# A nanobody at the loop and helices of MmlI

## How the starting design sat

We began with a nanobody set against a loop, two helices and a strand of 4-methylmuconolactone methylisomerase, MmlI, from Cupriavidus. Every structure and every effect on binding here was computed rather than measured.

The target: MIRMLYLLVKPEGMSDDTFRAECLRHDEMSRGVPGLHKYEVRLVAEQPTDTHVPFFDIGHVDAIGECWFENEAAYESYLASDIRKEWFEHGKTFIGQLKPFRTAPVSGDDNVAG

The starting binder: QVQLQESGGGLVQAGGSLRLSCAASGTLSGIIMMGWYRQAPGKEREFVAAIYSSGSPDYADSVKGRFTISRDNAKNTVYLQMNSLKPEDTAVYYCAVVGFNERKGRRAFYWGQGTQVTVSS

Predicted structure:
Amino acid sequence: MIRMLYLLVKPEGMSDDTFRAECLRHDEMSRGVPGLHKYEVRLVAEQPTDTHVPFFDIGHVDAIGECWFENEAAYESYLASDIRKEWFEHGKTFIGQLKPFRTAPVSGDDNVAG
Amino acid sequence: QVQLQESGGGLVQAGGSLRLSCAASGTLSGIIMMGWYRQAPGKEREFVAAIYSSGSPDYADSVKGRFTISRDNAKNTVYLQMNSLKPEDTAVYYCAVVGFNERKGRRAFYWGQGTQVTVSS
Repeated sequence: MIRMLYLLVKPEGMSDDTFRAECLRHDEMSRGVPGLHKYEVRLVAEQPTDTHVPFFDIGHVDAIGECWFENEAAYESYLASDIRKEWFEHGKTFIGQLKPFRTAPVSGDDNVAG
Repeated sequence: QVQLQESGGGLVQAGGSLRLSCAASGTLSGIIMMGWYRQAPGKEREFVAAIYSSGSPDYADSVKGRFTISRDNAKNTVYLQMNSLKPEDTAVYYCAVVGFNERKGRRAFYWGQGTQVTVSS
């Protein structure tokens, strides 16, 4: 399982309500994207400041997105897909800034339930 | 600064047609999307249609087959042809543009002032 994590910042001038609505539309559109096993987006409700360790200053974040791919072949099919390119065209309208991470499990492989 | 000017709204009978226009002016860098949202009284503002920099259109399910979005790149103008209008299409229609803010390294979203569309039964 390949898992890509994204920090999302909404465009300058976009309201929180509009951003939430476009996140929902992006999620609905994701179901037709070849090679994409799962897409999830979660709104950042708060960024807590009271921790037992020093903060890592990343600034403001509006949402956290995640894409799952079954394997490298699924990921390559996704990258090659015209439907993914259309899905990205929508993404450009409501994502002002993006920081991607390709993640790995601490142990074993990821199994996606659902 | 980006300024958006809508026109073409008004009162029309159900089954009728209207054509909305939105001209974008000012400092525009890398327009990614031009489109339309609408807001009926007591409801949230909702997506209607967009045309992306690729030329690909996108429509809300409620307007597919009735509305057509188009764009004149030379004039930085987007159009919404609305056919087979229904009373449920009654709303204020807002032009929307997404471009790139070079100063902040971040995309920016701009609204127009809105134009009223009223569809009588």

Numbering runs sequentially along each chain, not by an antibody scheme.

The binder's CDR3 lay along the target loop around E12 and reached the strand at G96 and Q97. Binder residues I32, M33, Y52 and V98 rested on the target helix carrying E89 to T93. On the other helix, framework Y37 met target E22, while framework F47 and CDR2's D58 met target R25.

Each candidate was made from the best design so far, which I'll call the template.

## CDR3 along the target's E12 loop

The first edit was K104R, in CDR3, where the lysine lay against target E12 and formed a salt bridge with it. The K104R variant lost a great deal of predicted affinity, and the template stood. No reliable pose emerged. Arginine kept the positive charge, so charge alone was apparently not enough here.

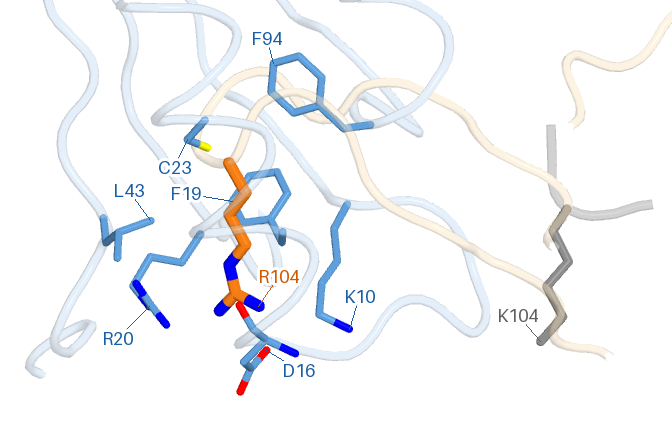
K104R laid onto the template's pose, with the old side chain gray, the new one orange and target residues, including K10, D16 and F19, blue. In every panel, a dashed line is a polar contact in that particular model; the text goes by what most predictions agree on, which may be fewer bonds.

K104Y replaced that same partner of target E12 with a neutral aromatic ring. Next to the template, this variant was predicted to bind worse, and it was dropped. Its placement was uncertain. Tyrosine cannot form a salt bridge, yet it cost less than arginine, so side-chain shape may have mattered too.

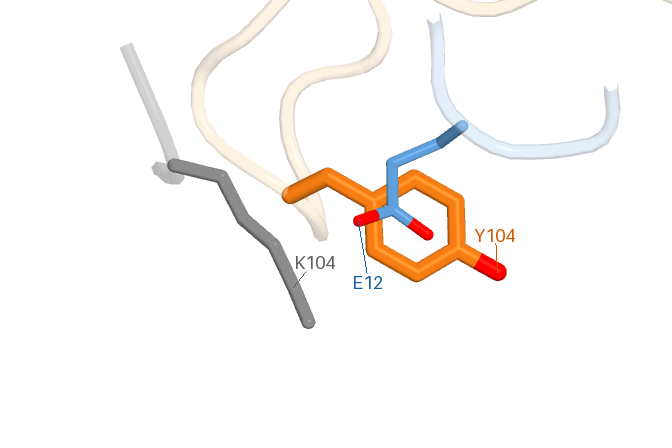
K104Y beside target E12.

The next candidate combined R106S, A108V and F109Y in CDR3. R106 had paired with target E12, hydrogen-bonded to the K10 backbone and leaned on G96 and Q97. A108 had grazed target P11 and E12, while F109 had bonded backbone to backbone with E12 and rested on M14. The prediction flagged a possible large loss of affinity, so the template stayed. With three edits and no dependable pose, the blame could not be assigned.

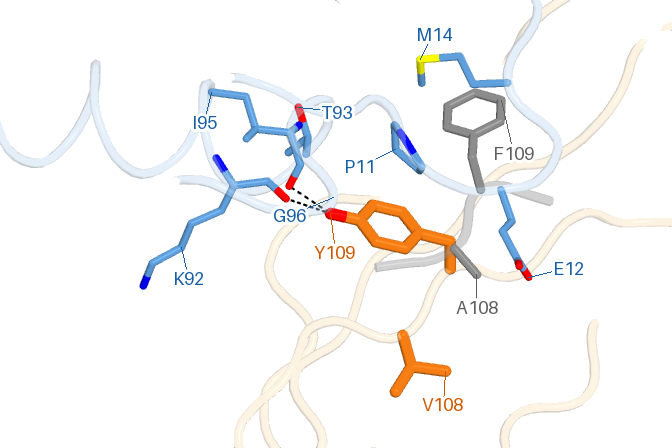
F109Y and A108V, with target residues including P11, E12, M14 and T93.

F109L, on its own, exchanged the ring on target M14 for a branched aliphatic side chain. It was expected to weaken binding sharply and was set aside. The complex could not be placed with confidence. Leucine is also hydrophobic, so perhaps the site needed the ring's broad, flat surface.

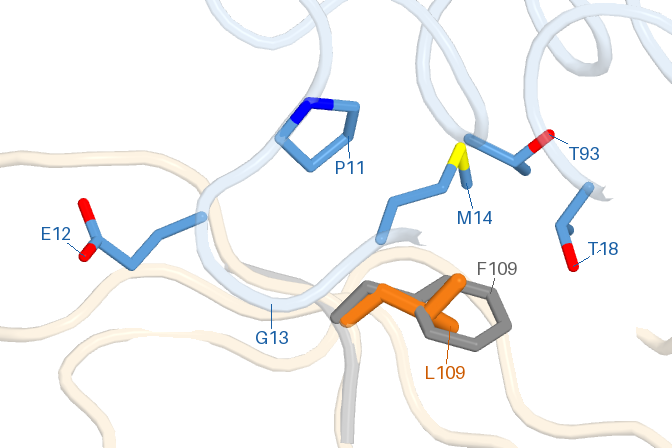
F109L laid onto the template's pose, near target E12, G13, M14 and T18.

G105Q added a side chain to a CDR3 position whose backbone hydrogen-bonded to target Q97. The variant lost much of its modelled affinity and was not kept. It gave no trustworthy pose, so contacts could not explain the loss. Glutamine in particular may have suited this stretch of loop poorly.

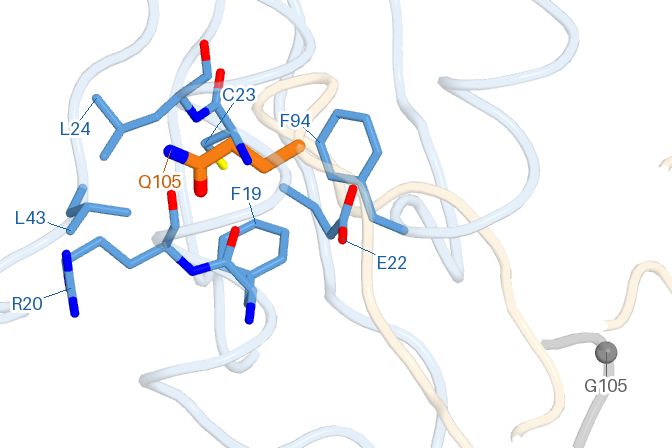
G105Q laid onto the template's pose, with target residues including F19, R20, E22 and C23.

R106Q changed the arginine that spanned target K10, E12, G96 and Q97. Compared with the template, the variant bound worse in the prediction and went no further. Its contacts were unresolved, but a shorter, neutral side chain plausibly struggled to reach both the target's loop and its strand.

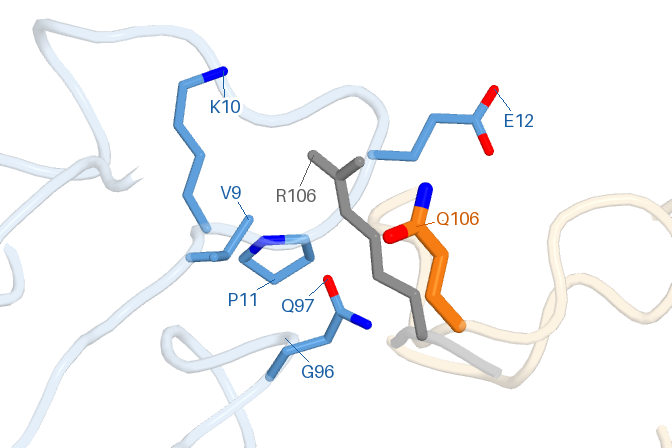
R106Q among target V9, K10, E12, G96 and Q97.

## CDR2 on the helices, CDR3 on the loop

Y52E, D58H and G105D came together. In CDR2, Y52 had covered target E89, H90 and T93, and D58 had formed a salt bridge with target R25; G105 had supplied the backbone bond to target Q97. The computed result pointed to a possible steep fall in affinity, leaving the template unchanged. No pose was convincing. An acid near target E89 and the removal of R25's charged partner were both plausible costs, though neither was isolated.

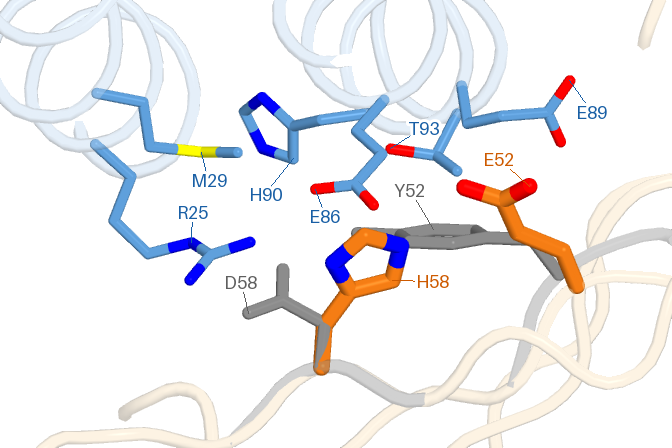
Y52E and D58H laid onto the template's pose, near target R25, E89, H90 and T93.

Another candidate joined Y52W, R106V and F109L, altering the ring on the target's E89 helix, the arginine by E12 and the ring on M14. The set was expected to weaken binding and was discarded. Curiously, it fared less badly than F109L alone. Without a reliable structure the reason stayed unclear, but the effects did not seem simply to add up.

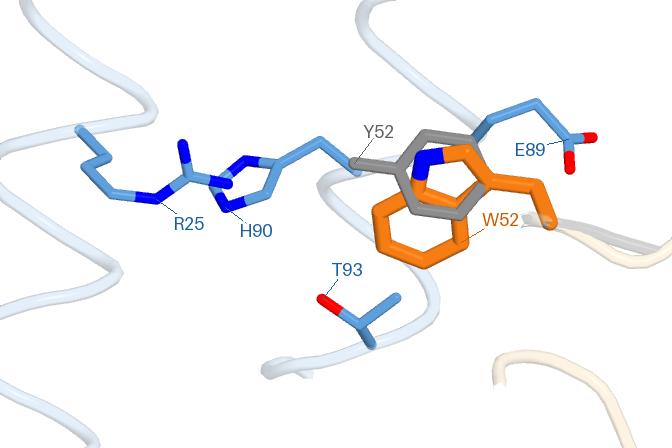
Y52W laid onto the template's pose, with target R25, E89, H90 and T93.

F109H put a smaller, more polar ring where phenylalanine had rested on target M14. The variant lost heavily in predicted affinity, and the template remained. Its binding geometry was uncertain. Taken with leucine, this suggested that the position needed a side chain both aromatic and nonpolar.

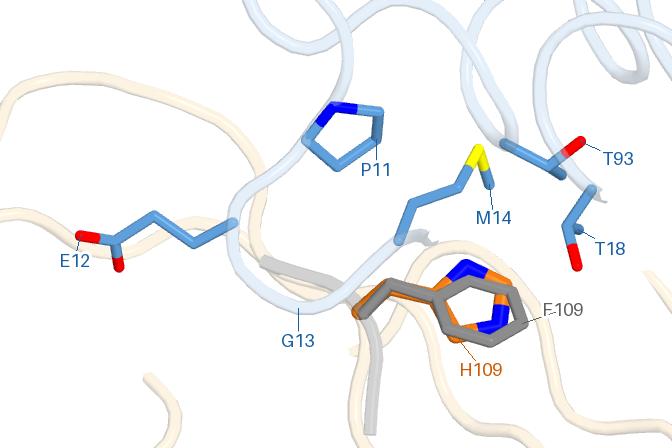
F109H near target E12, G13, M14 and T18.

## CDR1 beside target K92

Then came I32V, E102P and A108S. I32, in CDR1, had touched target K92. In CDR3, E102 had no lasting target contact, and A108 only brushed target P11 and E12. Next to the template, this variant was predicted to bind better, and all three edits were carried forward.

The edited positions kept much the same contacts. Elsewhere, binder Y37 reached target T18, binder S54 met target E89, and binder S56 hydrogen-bonded to target E86. Proline may have stiffened CDR3, or the smaller valine may have let the binder settle differently, but no single edit could be credited.

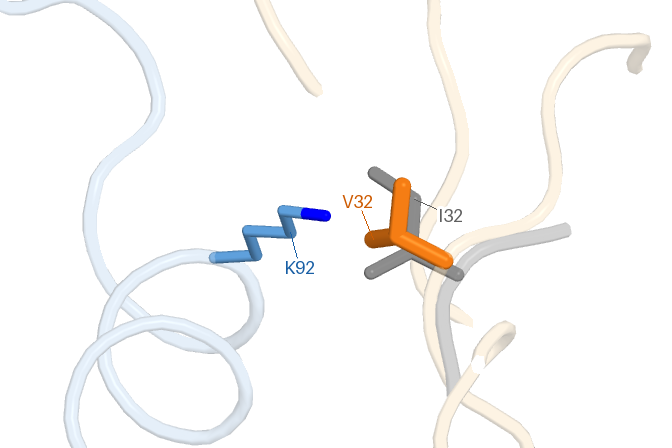
I32V beside target K92.

On that new template came V32L, R106G and S108Y. V32 had touched target K92, and S108 had skimmed target P11 and E12. R106 had lain across target V9, E12, G96 and Q97, with a salt bridge to E12. The prediction flagged a possible major loss of affinity, and the edits were dropped.

The binder took a different pose, with L32 on target E89, H90 and T93, and neither G106 nor Y108 in steady contact. Removing the arginine may have unmoored CDR3, though the other edits could have contributed.

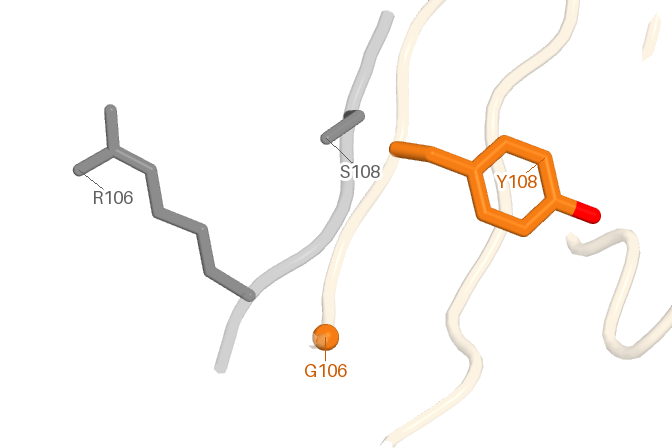
R106G and S108Y, with the old binder laid onto the new pose and no target residue close enough to draw.

V32G, D58E and S108T changed the binder's contact with target K92, its salt bridge to R25 and its light touch on P11 and E12. Together they were expected to weaken binding greatly, so the template held.

G32 lost contact, E58 kept the bridge and reached target M29, and T108 pressed on target E12. The salt bridge to E12 passed from binder R106 to K104, R106 bonded to the target's K10 backbone, and binder Y37 left target T18. Stripping the side chain from position 32 may have outweighed the new contacts, but that was not tested alone.

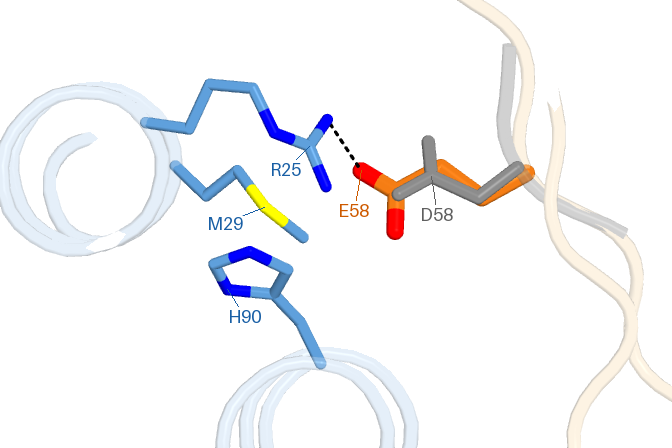
D58E with target R25, M29 and H90.

## Around the target's E89 helix and Q97 strand

The next candidate carried S56I, V98L and S108R. S56, in CDR2, had hydrogen-bonded to target E86; V98, in CDR3, had sat on target T93; and S108 had lain at the fringe of target P11 and E12. This variant lost a large share of its predicted affinity and was not adopted. No dependable pose emerged. All three side chains grew, so crowding at one of them was possible.

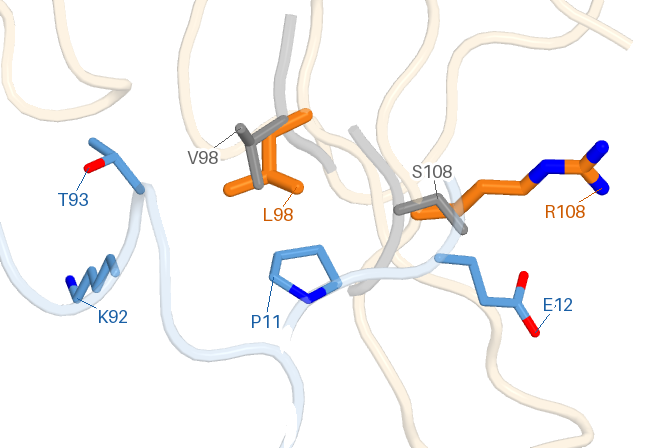
V98L and S108R with target P11, E12, K92 and T93.

G105N revisited the glycine whose backbone bonded to target Q97. Against the template, the variant was modelled as binding better, and it became the new template.

N105 kept that backbone bond. Binder K104 gained a salt bridge to target E12, while R106 gave up its own and bonded to the target's K10 backbone. Binder S56 lost its bond to target E86. Asparagine adopts glycine-like backbone angles more readily than glutamine does, which might explain their opposite outcomes. The exchange of salt bridges was a weaker explanation, having also appeared in a losing candidate.

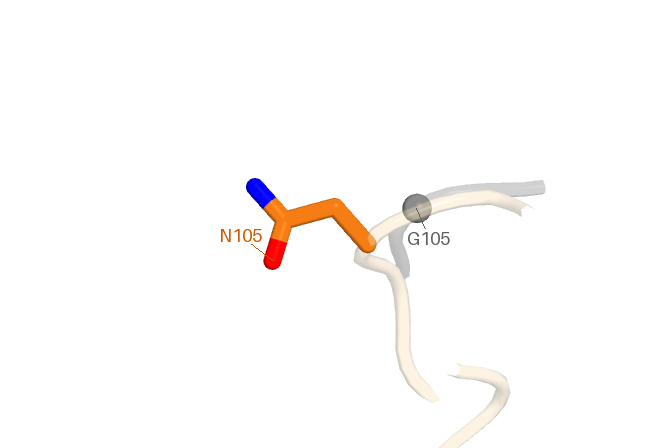
G105N, with no target residue near enough to be drawn.

L28I and G30N in CDR1 were then combined with S56I in CDR2. None of the old residues held a steady target contact in this template. The prediction flagged a possible affinity gain, and all three edits entered the template.

I28 and N30 still made no lasting contact, but I56 settled against target E89 as binder S54 stopped packing there. Binder M33 and Y52 gained contact with target K92, and Y52 traded packing on target T93 for a hydrogen bond to it. Isoleucine against the glutamate's carbon chain may have helped, though indirect effects from CDR1 could not be excluded, and S56I had earlier been part of a losing set.

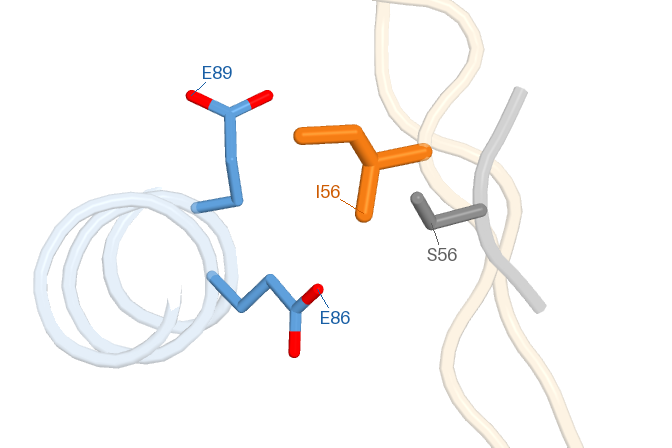
S56I beside target E86 and E89.

Y52I, S108Y and F109I followed. Y52 had lain on target E89, H90 and K92 and bonded to T93. S108 by now hydrogen-bonded to target E12, and F109 still held the target's E12 backbone and M14. These edits were expected to weaken binding severely and were not retained.

I52 touched only target E89. Y108 bonded to and leaned on target E12, while I109 kept the phenylalanine's contacts and added target G13. Binder M33 and S53 let go of target K92, S53 turning to E89, and binder Y37 no longer packed against target E22. Framework E44 came up against the like-charged target D17. A looser hold on the helices probably contributed, although the edits could not be separated.

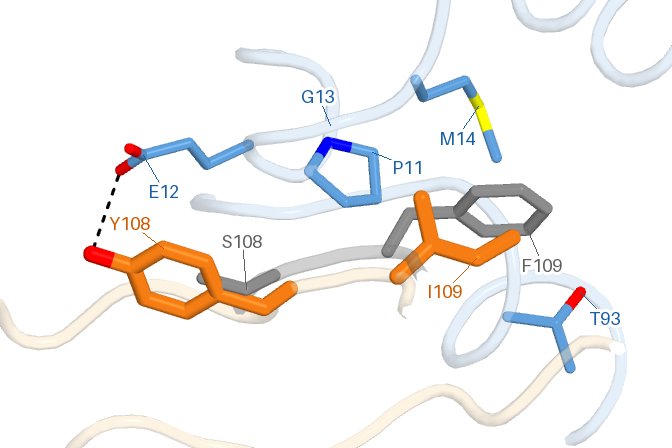
F109I and S108Y with target P11, E12, G13, M14 and T93.

## The whole interface

The best design overall carried L28I, G30N, I32V, S56I, E102P, G105N and A108S. It was predicted to bind far better than the start, with a confidently modelled interface.

Its sequence: QVQLQESGGGLVQAGGSLRLSCAASGTISNIVMMGWYRQAPGKEREFVAAIYSSGIPDYADSVKGRFTISRDNAKNTVYLQMNSLKPEDTAVYYCAVVGFNPRKNRRSFYWGQGTQVTVSS

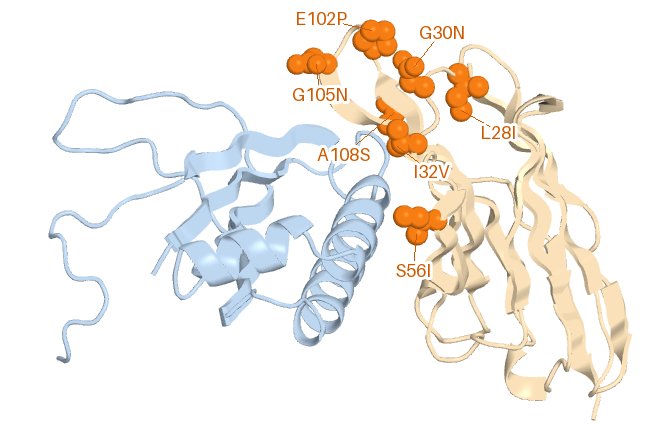
The whole final complex, with the target pale blue, the binder pale orange and side chains that differ from the start as orange spheres.

So what did this target want? Along its E12 loop and neighboring strand, the predictions favored a CDR3 held by the backbone bonds of binder R107 and F109, with lysine at 104, arginine at 106 and phenylalanine at 109. Asparagine was favored at binder position 105. Those side-chain preferences had the firmest support, from single edits.

On the helices, the favored design kept binder Y37 and F47 by target E22, and an acid at 58 facing target R25. It covered the target's E89 to T93 stretch with the ring of Y52 and hydrophobic side chains at 32, 33, 56 and 98.

The predictions argued against replacing binder K104, R106 or F109, even with similar residues, and against glutamine at 105. More tentatively, since the evidence came from combined edits, they disfavored bulk at 108, glycine at 32 and giving up the tyrosine at 52.